# Fitting a nanobody to a DUF1499 β-sheet

A β-sheet that mixes hydrophobic and charged side chains poses a chemical problem: a binder must cover the oily groups without stranding the polar ones away from water. Such a surface, edged by loops, is the site on our target, a DUF1499 domain-containing protein from Actinomycetes.

Target: MGFTASTTQAFQYSLPYEQVFNAAMSALQAVDKATLTGADINARFITFETPFSFTSYGERIVVGFIPNEQGVIVEVTCTTKGMPNLMQNGRNRKLIARFMDALSGLVQSTAVEVTAS

Starting nanobody: QVQLVESGGGMVQPGGSLRLSCAASGFTFSLSQFSWVRRAPGKGPEWVSYILSGSGKTIYADSVKGRFTISRDNAKNTLYLQMNSLKPEDTALYYCARHYHDGSKFFTYWGQGTQVTVSS

The predicted pose of the binder on its target:
Amino acid sequence: MGFTASTTQAFQYSLPYEQVFNAAMSALQAVDKATLTGADINARFITFETPFSFTSYGERIVVGFIPNEQGVIVEVTCTTKGMPNLMQNGRNRKLIARFMDALSGLVQSTAVEVTAS
Amino acid sequence: QVQLVESGGGMVQPGGSLRLSCAASGFTFSLSQFSWVRRAPGKGPEWVSYILSGSGKTIYADSVKGRFTISRDNAKNTLYLQMNSLKPEDTALYYCARHYHDGSKFFTYWGQGTQVTVSS
């Protein structure tokens, strides 16, 4: 078990940036007990967090947006607020997946996860 | 102080190859995600390629897919762009860009760029 507190995944949408940003503002509500902590459409980010619980110190989630000719890359980083637990990598991936599933549903489009070419 | 310094640009004939480098300092390279972005004369910025931290997963603009390869060497703190089968429309100033977050905000840092000229 390393000390990594962070999991990052990235996904390409074939949609205009502002449409995806606006949908992402709603999609964070699919993450249980998530609280919006920041959003700036011009700086191209959304941040939210989850609370302390018996299974986690809580997480901070940063959603970054990178517009490109094909649409927008959505970069999601989930970081523990404190010491990671034994299951933290799995929990981080579940939180990211929950957010991304909701986003894809709201924009009625399937993102392509950034993969090795 | 975050620094990104691109190099490896130059003049090349159509069909030729170049390898760009982006030397990075002032941050933990292996934890950052990066893009290559280009600006052709008289045009706005055009995203070219992206590489994730960790596994190093990549994605490319359709216009360069199959011809360009983004890669990273975490031991040397260096990002690369291998450009093959170059075309006149690839002529541009090429920048590396670092994507960073501090837990509350998201930033993009830019290098100075390196010029690639593909003469017809």

All structures and binding effects here are computed predictions, so experiments might tell a different story. Residues are numbered sequentially along each chain, without an antibody numbering scheme. Each step mutates the working design, the best so far, and is compared with it.

## The CDR3 histidines

Q: The starting nanobody has no reliably modelled position on the target, so its His101 has no assignable partners. What does H101G do?

A: Removing the ring is predicted to be harmful. The variant cannot be placed reliably either, so contacts offer no explanation.

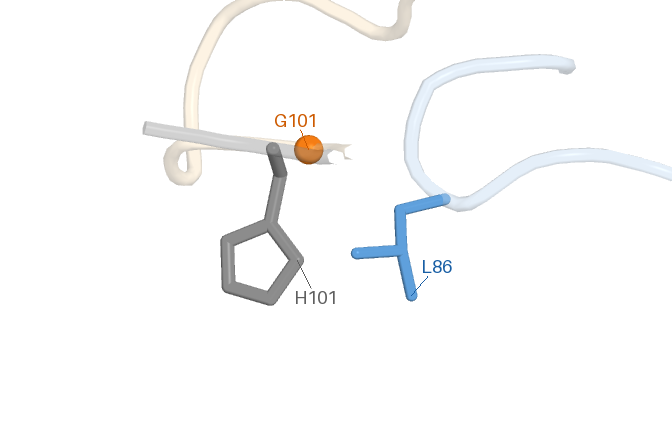
H101G near target Leu86, with the old binder laid onto the new pose (old side chain gray, new orange, target residues blue). The close-ups each come from a single predicted structure, whose polar contacts are dashed; only those that persist from model to model count as bonds in the text.

Q: Binder His99 likewise has no clear partners. How does H99K, which brings a flexible, positive side chain, fare?

A: This mutation is also predicted to be harmful. Placement remains uncertain, leaving the reason unknown, and the start stays the working design.

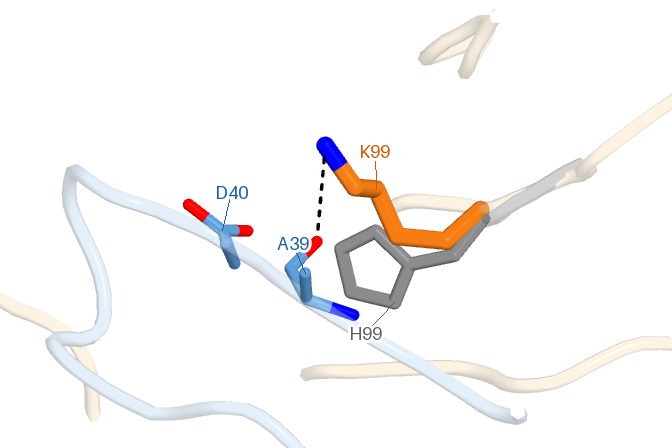
H99K near target Ala39 and Asp40, with the old binder laid onto the new pose.

## CDR2 and neighbouring CDR1

Q: Binder Lys57 lies in CDR2, with no established contacts. What follows when K57G removes its side chain?

A: The change is predicted to be very helpful, and the variant becomes the working design. The nanobody now has a defined position, with Gly57 grazing target Val114, Thr115 and Ala116. Glycine may permit a close approach, or a backbone turn, that lysine hinders.

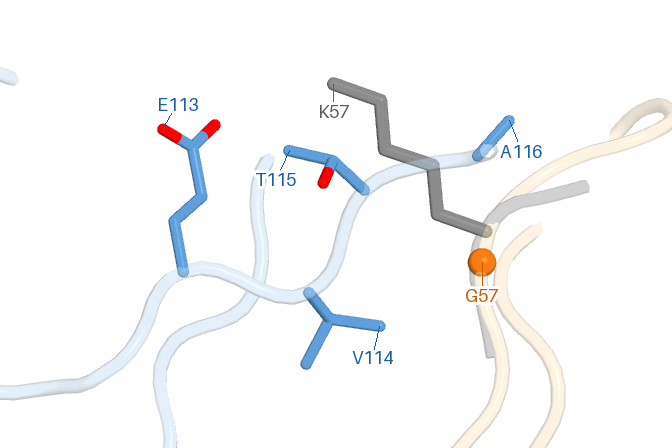
K57G beside target Glu113, Val114, Thr115 and Ala116.

Q: Binder Tyr50 rests against target Ala10, Ile66, Ile73 and Val114 and hydrogen-bonds to Glu75. What is the effect of Y50L?

A: Leucine is predicted to be very harmful, and the binder's placement becomes unreliable. Though hydrophobic, leucine lacks the broad ring and the hydroxyl that probably let tyrosine serve both kinds of surface at once.

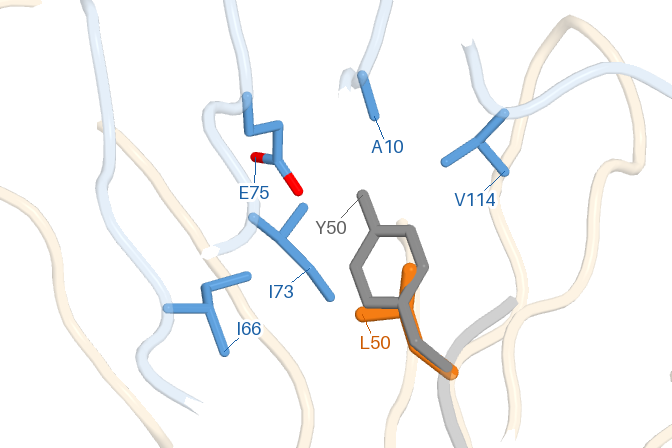
Y50L laid onto the earlier pose, with target Ala10, Ile66, Ile73, Glu75 and Val114.

Q: In CDR1, binder Gln33 both presses against target Glu75 and hydrogen-bonds to it. What does shortening it with Q33S do?

A: This step is predicted to be helpful and is carried forward. Ser33 keeps the hydrogen bond without the packing, although binder Asp62 loses a backbone hydrogen bond to target Glu69. A smaller donor may satisfy the carboxylate with less crowding.

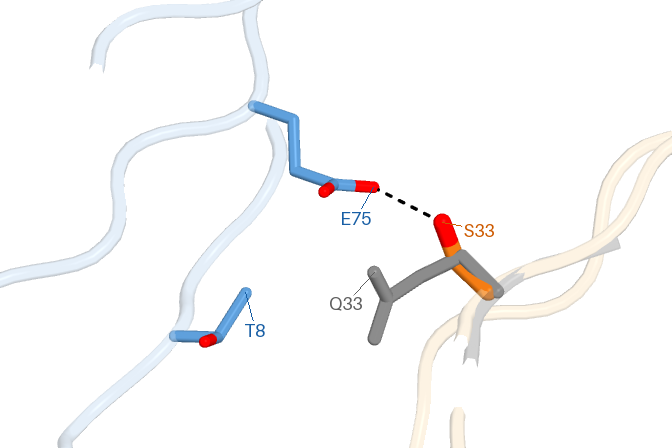
Q33S beside target Thr8 and Glu75.

Q: Back in CDR2, binder Ile59 lies against target Gln12, Ile73 and Val114. How does the similarly sized but polar I59N compare?

A: It is predicted to be very harmful, leaving no dependable arrangement of the complex. An amide is probably a poor cover for isoleucine and valine, whose side chains cannot replace its hydrogen bonds to water.

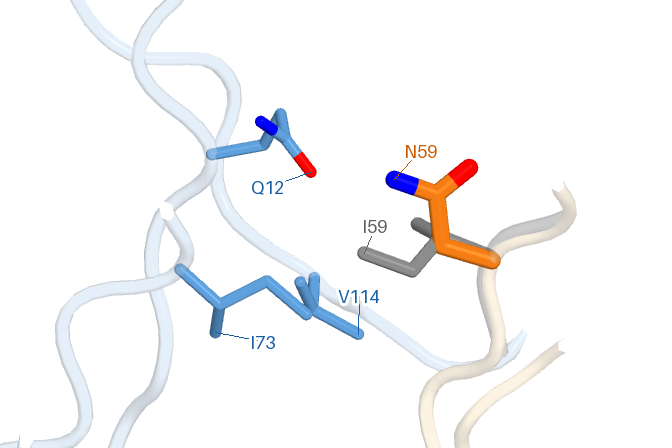
I59N laid onto the earlier pose, with target Gln12, Ile73 and Val114.

Q: Binder Leu52 only brushes target Thr8, Gln9, Ala10 and Val114. What comes of L52S?

A: Serine here is predicted to be harmful. It retains just a light touch on target Val114. Elsewhere, binder Trp47 leaves target Ile73 and binder Asp62 nears the like-charged target Glu69, though binder His101 gains a hydrogen bond to target Thr77. Leucine's light contacts may help set the binder's angle.

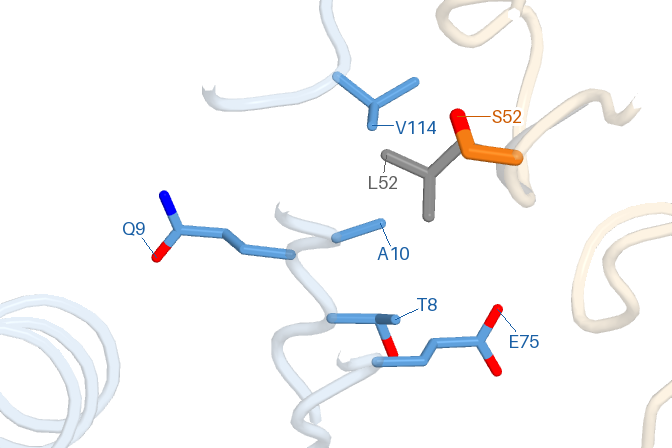
L52S with target Thr8, Gln9, Ala10, Glu75 and Val114.

## Around target Ile66

Q: In the working design, binder His99 of CDR3 sits against target Ile66. What happens with H99R?

A: Arginine is predicted to be very harmful. It keeps that contact and adds hydrogen bonds to the backbone of target Ala43 and Arg44. Among other shifts, however, binder Trp47, His101 and Lys105 lose their packing on target Ile73, Thr77 and Phe45, respectively. A long cation may unsettle the wider interface, which would also fit the lysine result.

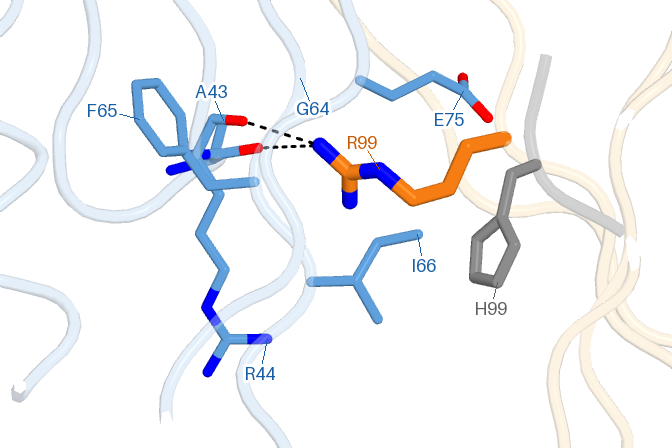
H99R with target Ala43, Arg44, Ile66 and nearby residues.

Q: Binder Tyr50 spans target Ala10, Ile66, Ile73 and Val114 while bonding to Glu75. What about the compact, branched side chain of Y50V?

A: This too is predicted to be very harmful, with no trustworthy placement. Valine and leucine together suggest that hydrophobicity alone is insufficient, though neither separates the ring's contribution from the hydroxyl's.

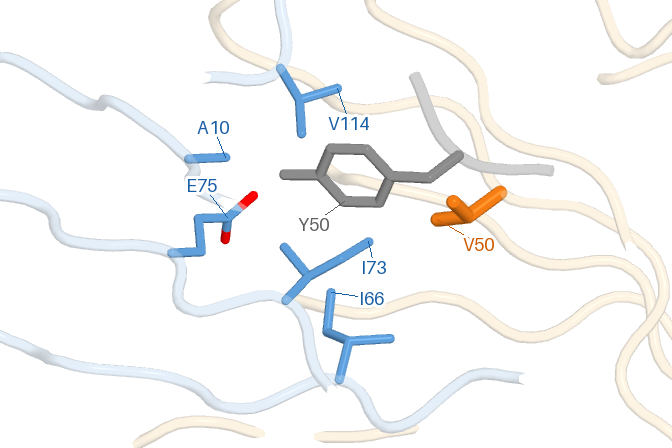
Y50V with target Ala10, Ile66, Ile73, Glu75 and Val114.

## CDR3 along the sheet

Q: Binder Ser104 skims target Phe45 and Thr47. What does a negative charge, S104D, do here?

A: The mutation is predicted to be harmless but brings no clear gain, so serine stays. Asp104 contacts target Thr47 and forms a salt bridge with Arg60, while binder Trp47 loses target Ile73. That loss, or the cost of stripping water from the charges, may cancel the bridge's benefit.

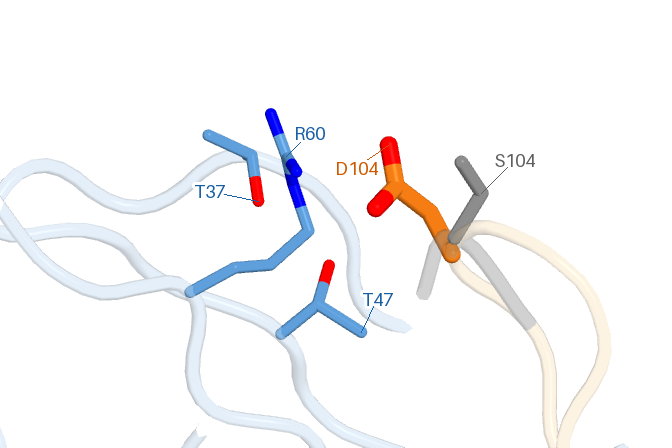
S104D with target Thr37, Thr47 and Arg60.

Q: Binder Phe106 covers target Phe45, Val62, Gly64 and Ile66. How does the larger ring of F106W fare?

A: Tryptophan is predicted to be harmless, leaving things about level, and the working design keeps phenylalanine. Trp106 meets target Phe45, Gly64, Ile66 and Glu75 but no longer Val62. This patch apparently accepts either aromatic side chain.

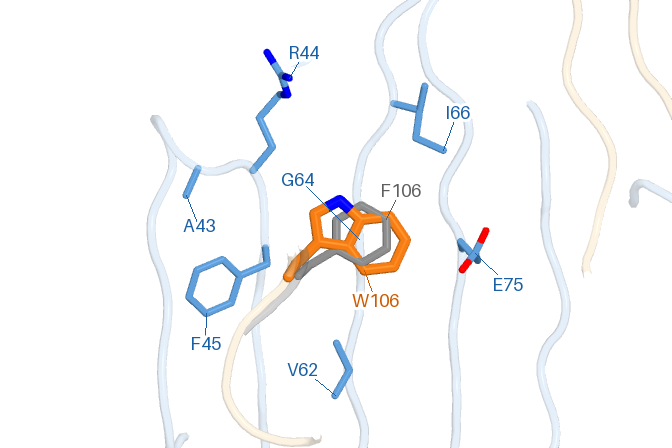
F106W among target residues including Phe45, Val62, Gly64, Ile66 and Glu75.

## CDR2 at target Ile73

Q: Binder Ile59 contacts target Gln12, Ile73 and Val114. What if I59E puts a charge there?

A: The result is predicted to be very harmful, and the complex again lacks a reliable arrangement. As with asparagine, the likely problem is a water-loving group facing hydrophobic side chains.

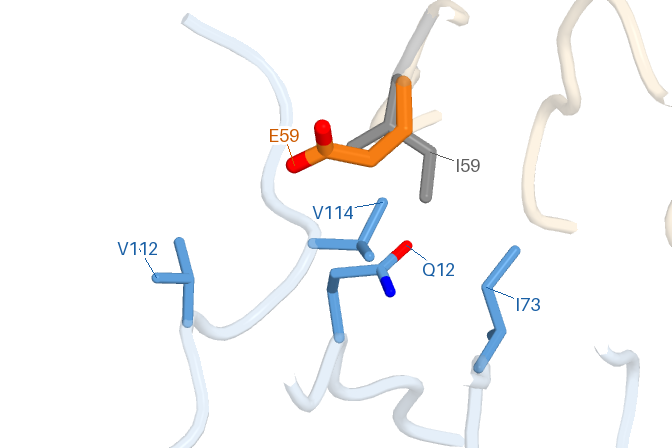
I59E laid onto the earlier pose, with target Gln12, Ile73, Val112 and Val114.

## CDR3 at target Phe45

Q: Binder Lys105 leans on target Phe45. What does K105G do?

A: Losing this side chain is predicted to be helpful, and Gly105 joins the working design. It makes only glancing contact with target Phe45, Thr47 and Val62, so the benefit may come from reduced crowding or a backbone shape that glycine adopts easily.

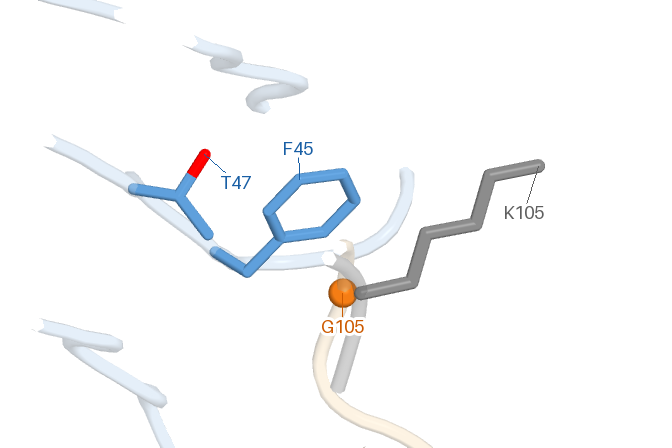
K105G beside target Phe45 and Thr47.

Q: Binder Phe106 now touches target Glu75 as well as Phe45, Val62, Gly64 and Ile66. With that acid nearby, what follows from F106R?

A: The swap is predicted to be very harmful. Arg106 retains only target Phe45 and forms no salt bridge. An aromatic face probably fills the space above target Gly64 in a way that a flexible, charged chain cannot.

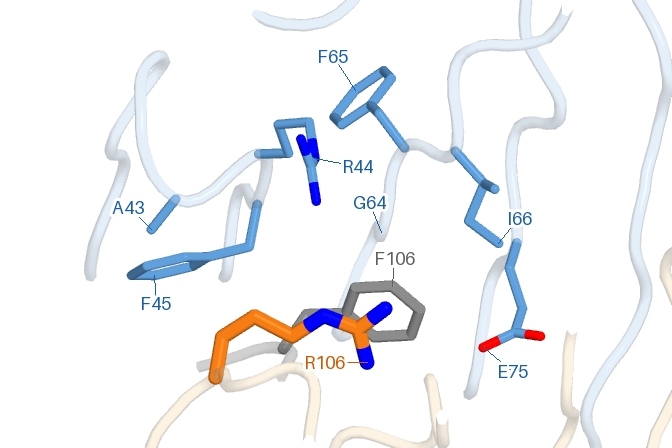
F106R among target residues including Phe45, Gly64, Ile66 and Glu75.

Q: Binder Gly105 lightly touches target Phe45, Thr47 and Val62. How does G105E, opposite in charge to the original lysine, compare?

A: Glutamate is predicted to be harmful, even though it rests on target Phe45 and binder His101 gains a hydrogen bond to target Thr77. Both charges trail glycine, so the sign of the charge is unlikely to be the issue.

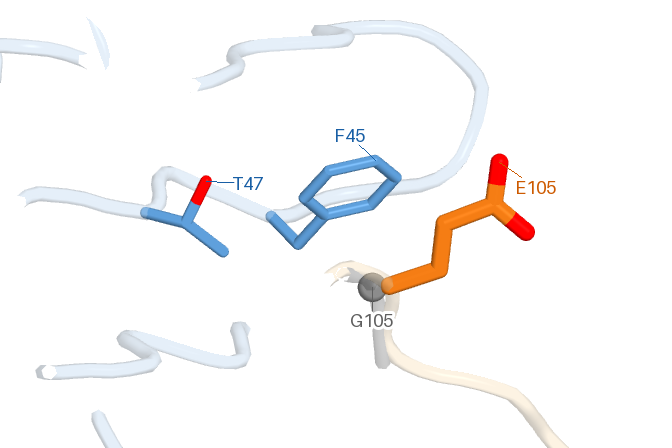
G105E beside target Phe45 and Thr47.

Q: Starting from the same glycine and its light contacts, what does the small, neutral G105S do?

A: Even serine is predicted to be harmful, so glycine stays. Ser105 meets target Phe45, and binder His101 again bonds to target Thr77. All three side chains tried here trail glycine, suggesting a need for backbone freedom or very little bulk.

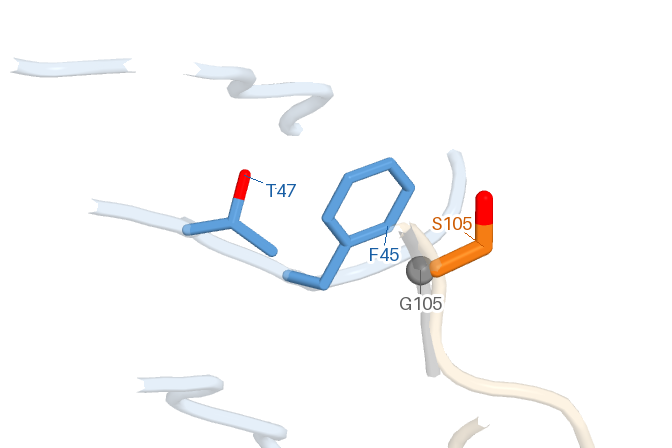
G105S beside target Phe45 and Thr47.

## The whole interface

The best design of the series carries Q33S/K57G/K105G. It is predicted to be far better than the start and has a confidently modelled interface.

Its sequence: QVQLVESGGGMVQPGGSLRLSCAASGFTFSLSSFSWVRRAPGKGPEWVSYILSGSGGTIYADSVKGRFTISRDNAKNTLYLQMNSLKPEDTALYYCARHYHDGSGFFTYWGQGTQVTVSS

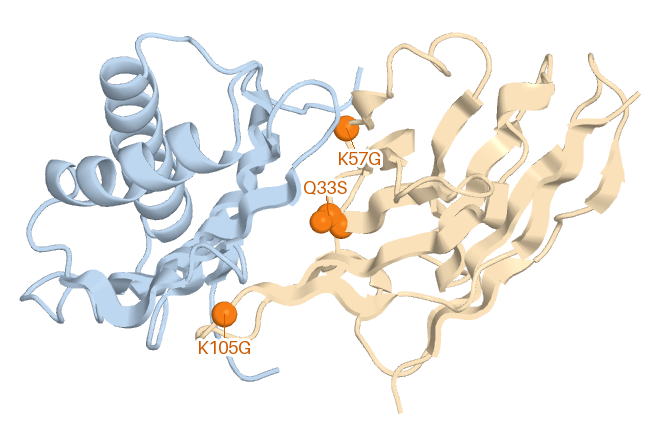
The final complex, with the target pale blue, the binder pale orange and the side chains that differ from the start as orange spheres.

The predictions favor hydrophobic cover for the sheet: binder Tyr50 and Ile59 over target Ile73 and Val114, and an aromatic residue at binder position 106 over target Phe45, Gly64 and Ile66. Target Glu75 takes hydrogen bonds from binder Tyr50 and the small Ser33. Binder His99 lies on target Ile66, and binder His101 on target Val62 and Thr77.

Around this core, the predictions favor a binder with leucine at 52 and glycine at 57 and 105. They disfavor aliphatic replacements at 50, polar ones at 59, and long positive side chains at 99 or 106. An added hydrogen bond or salt bridge is not enough by itself to improve predicted binding, especially when packing is lost elsewhere.